# Tuning a minibinder against S-adenosylmethionine decarboxylase

The target, S-adenosylmethionine decarboxylase proenzyme from Bacillota: MEYSTFGRHVAVDTWGVQFDLLNDAEFLKKEMIEAAEACGATVLSVQAKQFSPQGATVLVLLSESHLSIHTYPERGFAALDCYTCGETVDPQIAIDYLVSVLKPEKTYAKKLVRGLGELQVVEPEMKLVEAAK

The starting 93-residue minibinder: DIIEKAKKAFLKILENFDEILDGKFIKDGKVILEDDDIPFEVLKIMKSPKVASVRVIKKVDGLLIIGTVYEKVNIDGEKFKFGYLEIIKLPKQ

The binder's strand 4 pairs with the target's C-terminal stretch, E125 to A132, with helix 1 alongside. Strands 1 to 3 reach the target's acidic loop at E87, T88 and D90, and the helix carrying I93, D96 and Y97.

Every structure and outcome here is predicted, and none is measured. Changed residues are always the binder's, and the partners they touch are the target's. The starting design is the first running best.

## 1. Y70K+L85T

Problem: Y70 (strand 3) rests on I93 and hydrogen-bonds to D96, while L85 (strand 4) pairs its backbone with E125 and M126. What do lysine and threonine do here?

Solution: Predicted affinity is lower, and the mutant cannot be placed reliably. Losing tyrosine's packing may matter, but either change could be responsible.

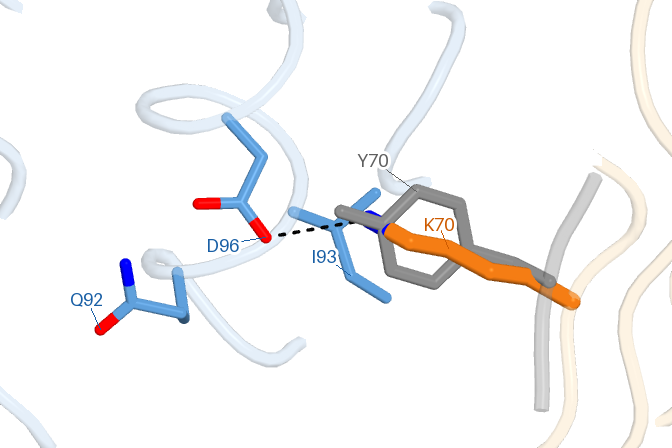
Y70K near target Q92, I93 and D96, with the old side chain gray, the new orange and target residues blue. Here and below, any dashes link polar atoms that lie close in one sampled model; a bond that most other predictions lack is treated as absent in the text.

## 2. I3K+K89S

Problem: I3 (helix 1) touches E125, and K89 (strand 4) hydrogen-bonds through its backbone to Q120. Do these side chains matter?

Solution: Predicted binding is essentially unchanged. K3 makes no lasting contact, while S89 keeps the bond, which needs only backbone atoms.

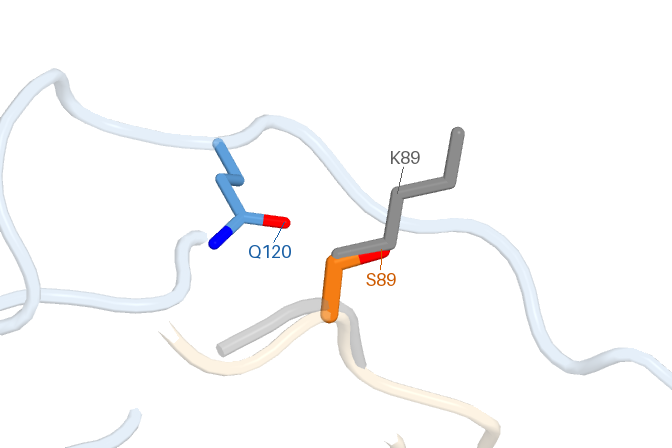
K89S beside target Q120.

## 3. R55V

Problem: R55 (strand 2) hydrogen-bonds to the backbone of E87 and T88 and salt-bridges D90, close to the positive R8. How does valine compare?

Solution: The modelled interface deteriorates sharply, leaving no dependable binding position. Valine's short, nonpolar side chain cannot form those bonds, which likely explains the loss.

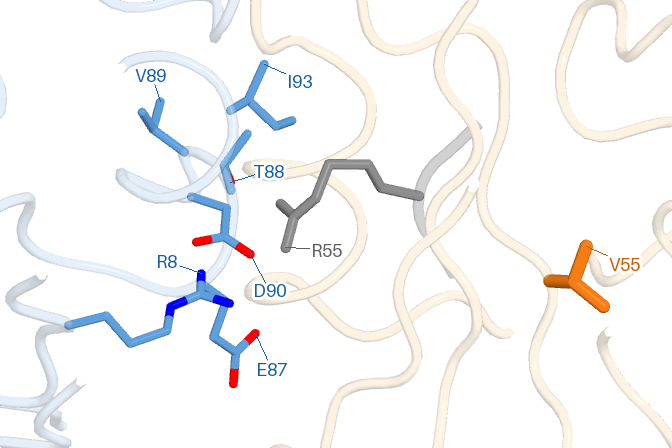
R55V overlaid on the earlier pose, near target R8, E87, T88 and D90.

## 4. L11K+F82Y

Problem: L11 (helix 1) lies against M126, and F82 (strand 4) against V129. What happens when both become more polar?

Solution: Predicted affinity stays about level. K11 lets go of M126, while Y82 still meets V129, presumably because the ring survives.

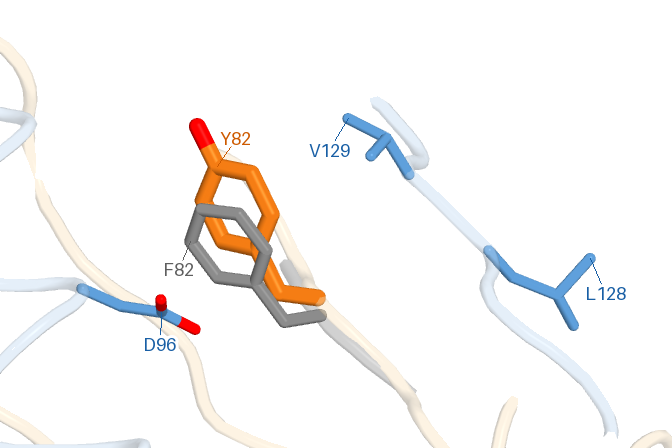
F82Y near target D96, L128 and V129.

## 5. N74G

Problem: N74 (strand 3) has no consistent partner on the target. What does removing its side chain do?

Solution: This mutant is expected to be a much weaker binder, and its placement is uncertain. Contacts do not explain this; glycine's flexibility may destabilize the strand.

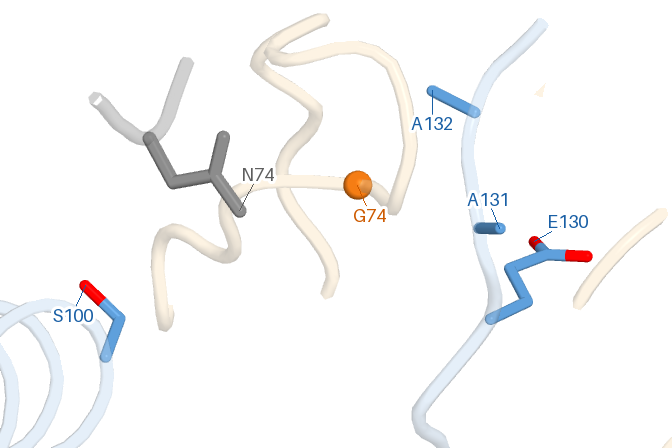
N74G overlaid on the earlier pose, near target S100 and A131.

## 6. F10W+L64Q

Problem: F10 (helix 1) grazes M126, and L64 (strand 3) leans on F6. How do a larger ring and an amide fare?

Solution: Predicted binding hardly moves. W10 settles against M126, and Q64 trades F6 for a hydrogen bond to E87, so gains and losses may cancel.

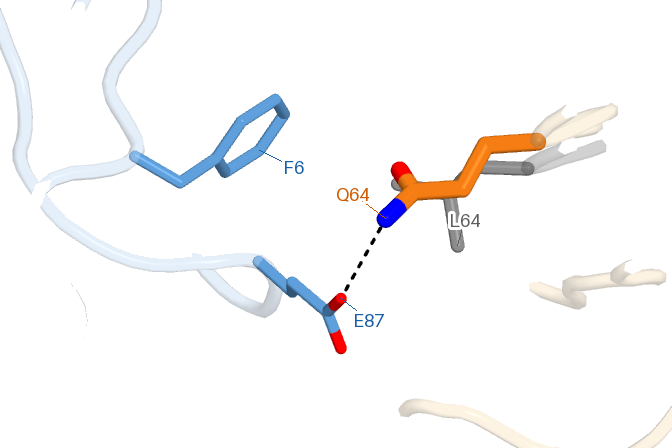
L64Q with target F6 and E87.

## 7. R55Q+I57E

Problem: On strand 2, R55 bonds to the acidic loop near R8, and I57 brushes E87. What follows from glutamine and glutamate?

Solution: Predicted affinity is higher, making this the running best. Q55 only skims the loop, E57 sits near the like-charged E87, and binder L90 gains contact with Y3. Easing repulsion from R8 while staying polar may help, but the contacts offer no clear explanation.

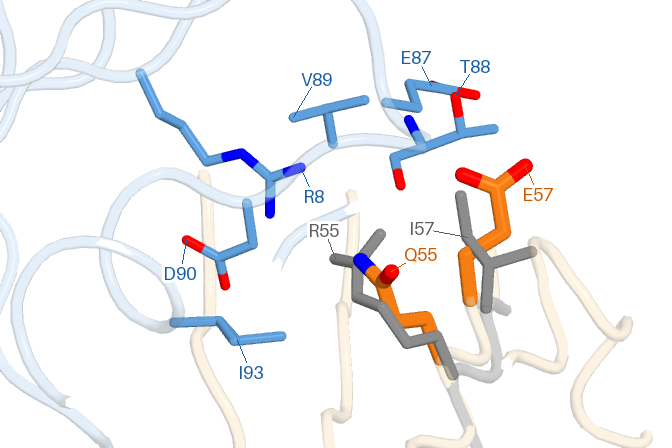
R55Q+I57E near target R8, E87, T88 and D90.

## 8. V51K+I66V

Problem: V51 (strand 2) sits on A38, and I66 (strand 3) lightly touches F6 and R8. What if one lengthens and the other shrinks?

Solution: The modelled interface is about as good as before. K51 keeps A38 and hydrogen-bonds to the E37 backbone, apparently to little effect; V66 grazes R8.

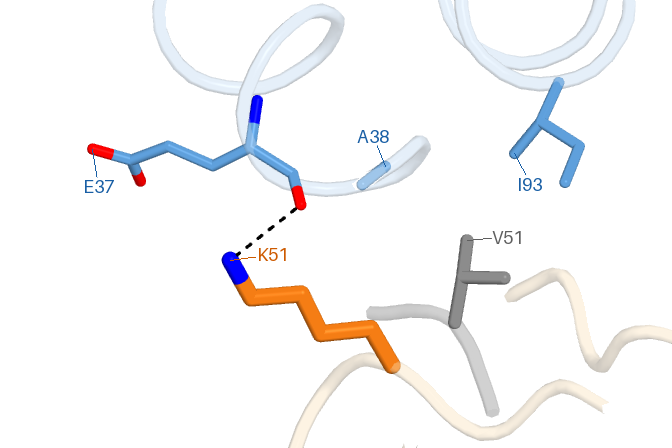
V51K beside target E37 and A38.

## 9. L64F+K81R

Problem: L64 now just brushes F6 and E87, while K81 (strand 4) pairs backbones with E130. How are larger side chains received?

Solution: Predicted binding is greatly reduced, with no reliable arrangement of the complex. Crowding is possible, but the original contacts do not identify a cause.

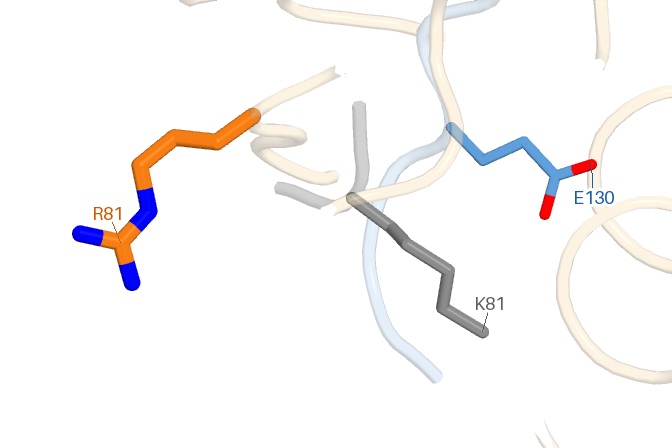
K81R overlaid on the earlier pose, beside target E130.

## 10. F10I+K44E

Problem: F10 now rests on M126, and K44 (strand 1) on T88. What comes of removing a ring and reversing a charge?

Solution: The modelled interface deteriorates. Both contacts persist, though binder I3 loses E125. Extra negative charge beside the acidic loop is a plausible cause, but F10I could contribute.

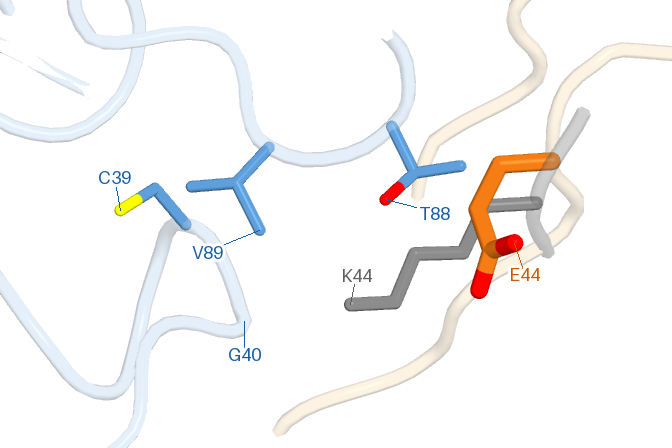
K44E near target G40 and T88.

## 11. L14F+I87V

Problem: L14 (helix 1) contacts L128, and I87 (strand 4) contacts E125. What do an added ring and a trimmed branch do?

Solution: Predicted affinity is much higher, and the mutant becomes the running best. F14 spans L128, V129 and E130, binder F10 and L11 also reach L128, and V87 keeps E125. Broader helix packing probably helps, although neither change is tested alone.

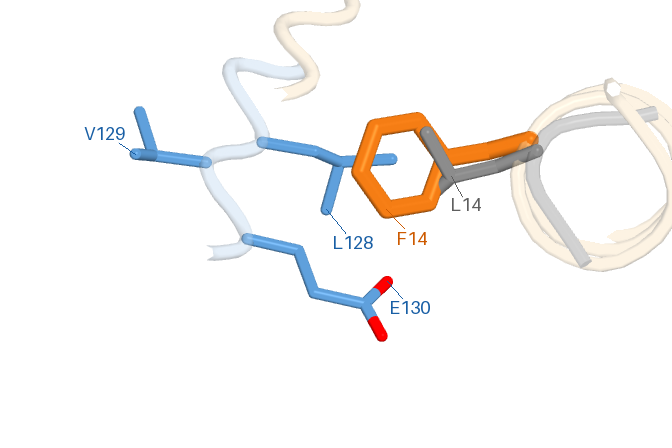
L14F against target L128, V129 and E130.

## 12. K59H+L85F

Problem: K59 (strand 2) now grazes E87, and L85 pairs with the E125 and M126 backbone. How do rings fare at both positions?

Solution: A far weaker binder is expected, with no trustworthy placement. Both mutants replacing L85 lose ground, hinting that leucine fits here, but each carries a second change.

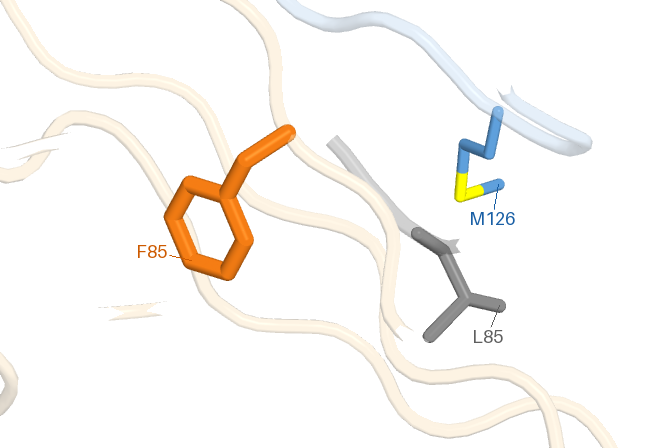
L85F overlaid on the earlier pose, beside target M126.

## 13. I3K+E71G

Problem: I3 touches E125, while E71 (strand 3) just reaches A132. What do lysine and glycine bring?

Solution: Predicted binding is roughly unchanged. G71 has no stable partner, and K3 now salt-bridges E125, perhaps gaining little because water competes for both charges.

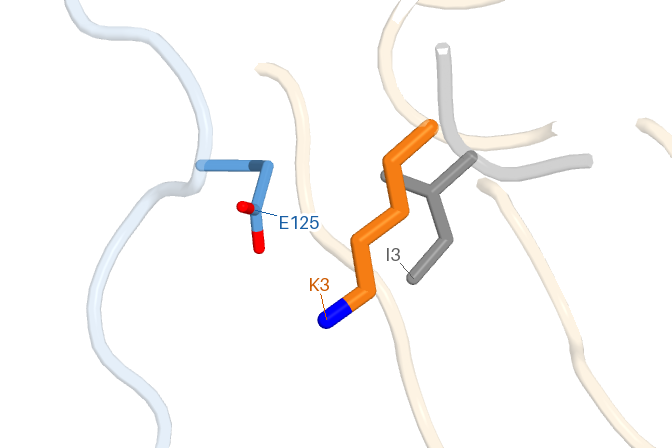
I3K beside target E125.

## 14. F14Y+K79I

Problem: F14 covers L128 to E130, and K79 (strand 4) touches A132 and pairs with its backbone. What do a hydroxyl and a branched hydrocarbon do?

Solution: Predicted affinity is far lower, and no convincing complex emerges. Burying the hydroxyl may be costly, as may losing lysine's charge.

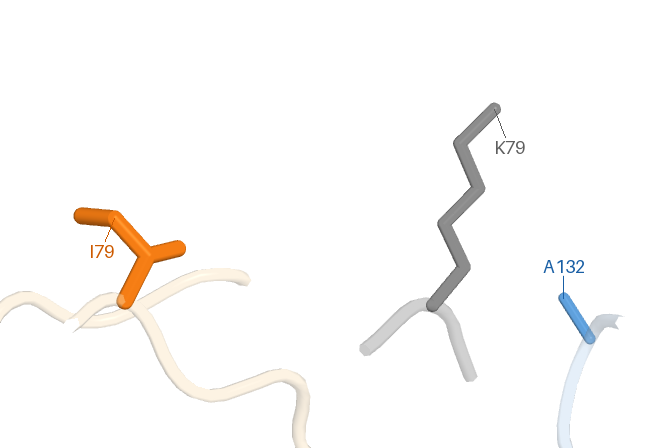
K79I overlaid on the earlier pose, beside target A132.

## 15. M46L+I66W

Problem: M46 (strand 1) lies on C39 and G40, and I66 now on F6. How do leucine and tryptophan compare?

Solution: The modelled interface deteriorates badly, leaving the binder's position unresolved. Tryptophan may be too bulky, though M46L cannot be excluded.

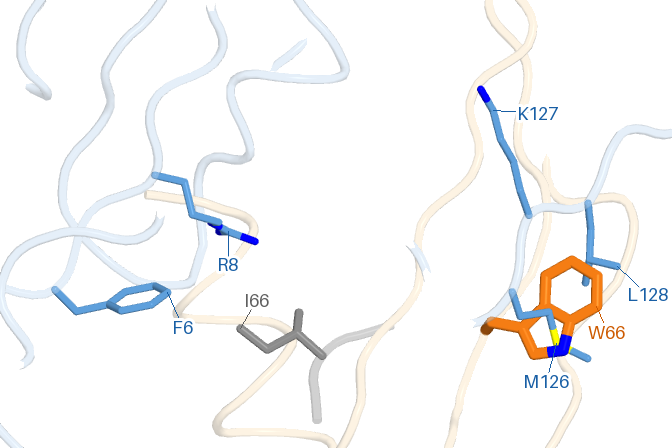
I66W overlaid on the earlier pose, near target F6, R8 and M126.

## 16. K72L

Problem: K72 (strand 3) hydrogen-bonds to the D96 backbone. What happens with a nonpolar side chain?

Solution: Predicted binding is improved, and K72L joins the running best. L72 nestles against D96 and Y97, binder N74 bonds to the S100 backbone, and binder I75 meets E31 and V101. A closer fit to the target's helices seems to outweigh some lost helix 1 packing.

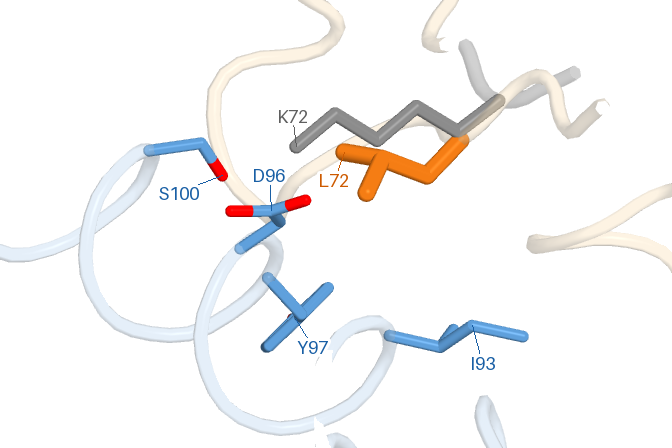
K72L near target D96, Y97 and S100.

## 17. Q55L+K79V

Problem: Q55 now hydrogen-bonds to the T88 backbone, and K79 pairs with A132. What if both turn hydrophobic?

Solution: The mutant is expected to be a much weaker binder. V79 preserves the pairing, but L55 shifts to E87 without the T88 bond. As with R55V, lost hydrogen bonding is the likely cost, though K79V may share the blame.

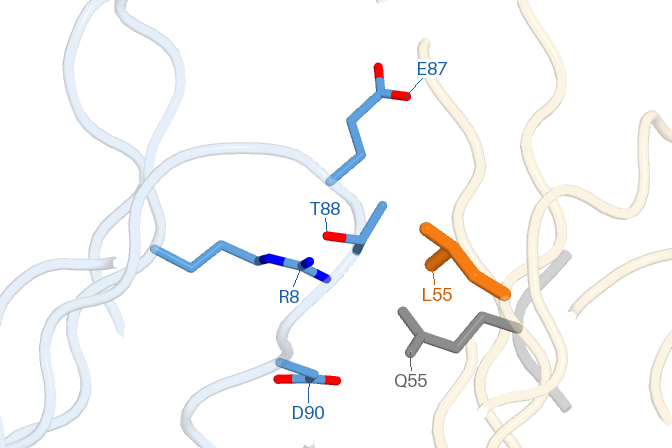
Q55L near target E87, T88 and D90.

## 18. Q55R+Y84N

Problem: Q55 bonds to T88, while Y84 (strand 4) contacts Q92, P124 and K127 and hydrogen-bonds to D96. What do arginine and asparagine do?

Solution: Predicted affinity is lower. R55 bonds to the C39 and T88 backbones, but N84 makes only glancing contacts. The missing ring probably matters, though arginine's return may also cost something.

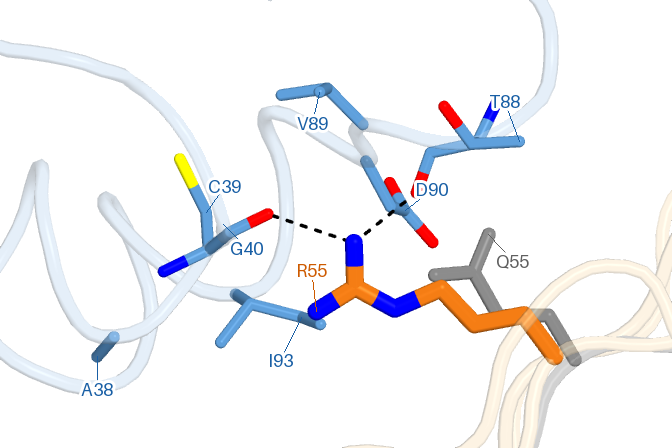
Q55R near target C39, T88 and D90.

## What this target wants

The best design is mutant 16, carrying R55Q+I57E+L14F+I87V+K72L, with far higher predicted affinity than the start.

Its sequence: DIIEKAKKAFLKIFENFDEILDGKFIKDGKVILEDDDIPFEVLKIMKSPKVASVQVEKKVDGLLIIGTVYELVNIDGEKFKFGYLEVIKLPKQ

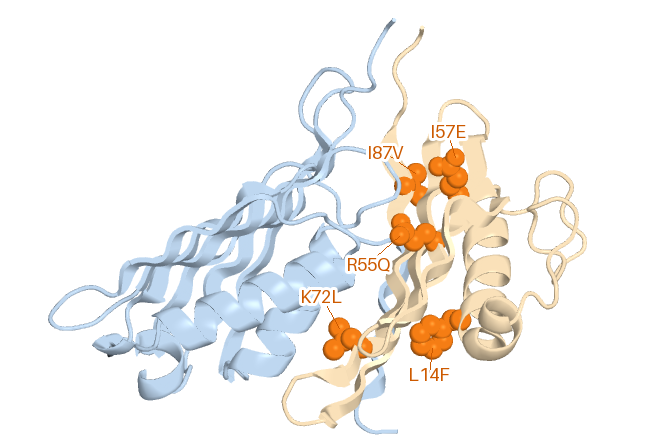
The final complex, with the target pale blue, the binder pale orange and side chains that differ from the start as orange spheres.

The predictions favor a binder that pairs with the target's C-terminal stretch through the backbone at positions 79, 81, 83 and 85. Packing surrounds that seam: leucine at 72 against target D96 and Y97 and, judging from paired changes, phenylalanine at 14 and tyrosines at 70 and 84. Position 55 appears to need a polar side chain that can bond to the target's T88 backbone, with glutamine in the best design.

Binder positions 3, 11, 51, 82 and 89 tolerate the changes tried, and an extra polar contact need not raise predicted affinity. The models disfavor glycine at 74 and nonpolar residues at 55. More tentatively, they argue against bulky rings at 64, 66 and 85, tyrosine at 14, hydrophobic residues at 79 and a negative charge at 44.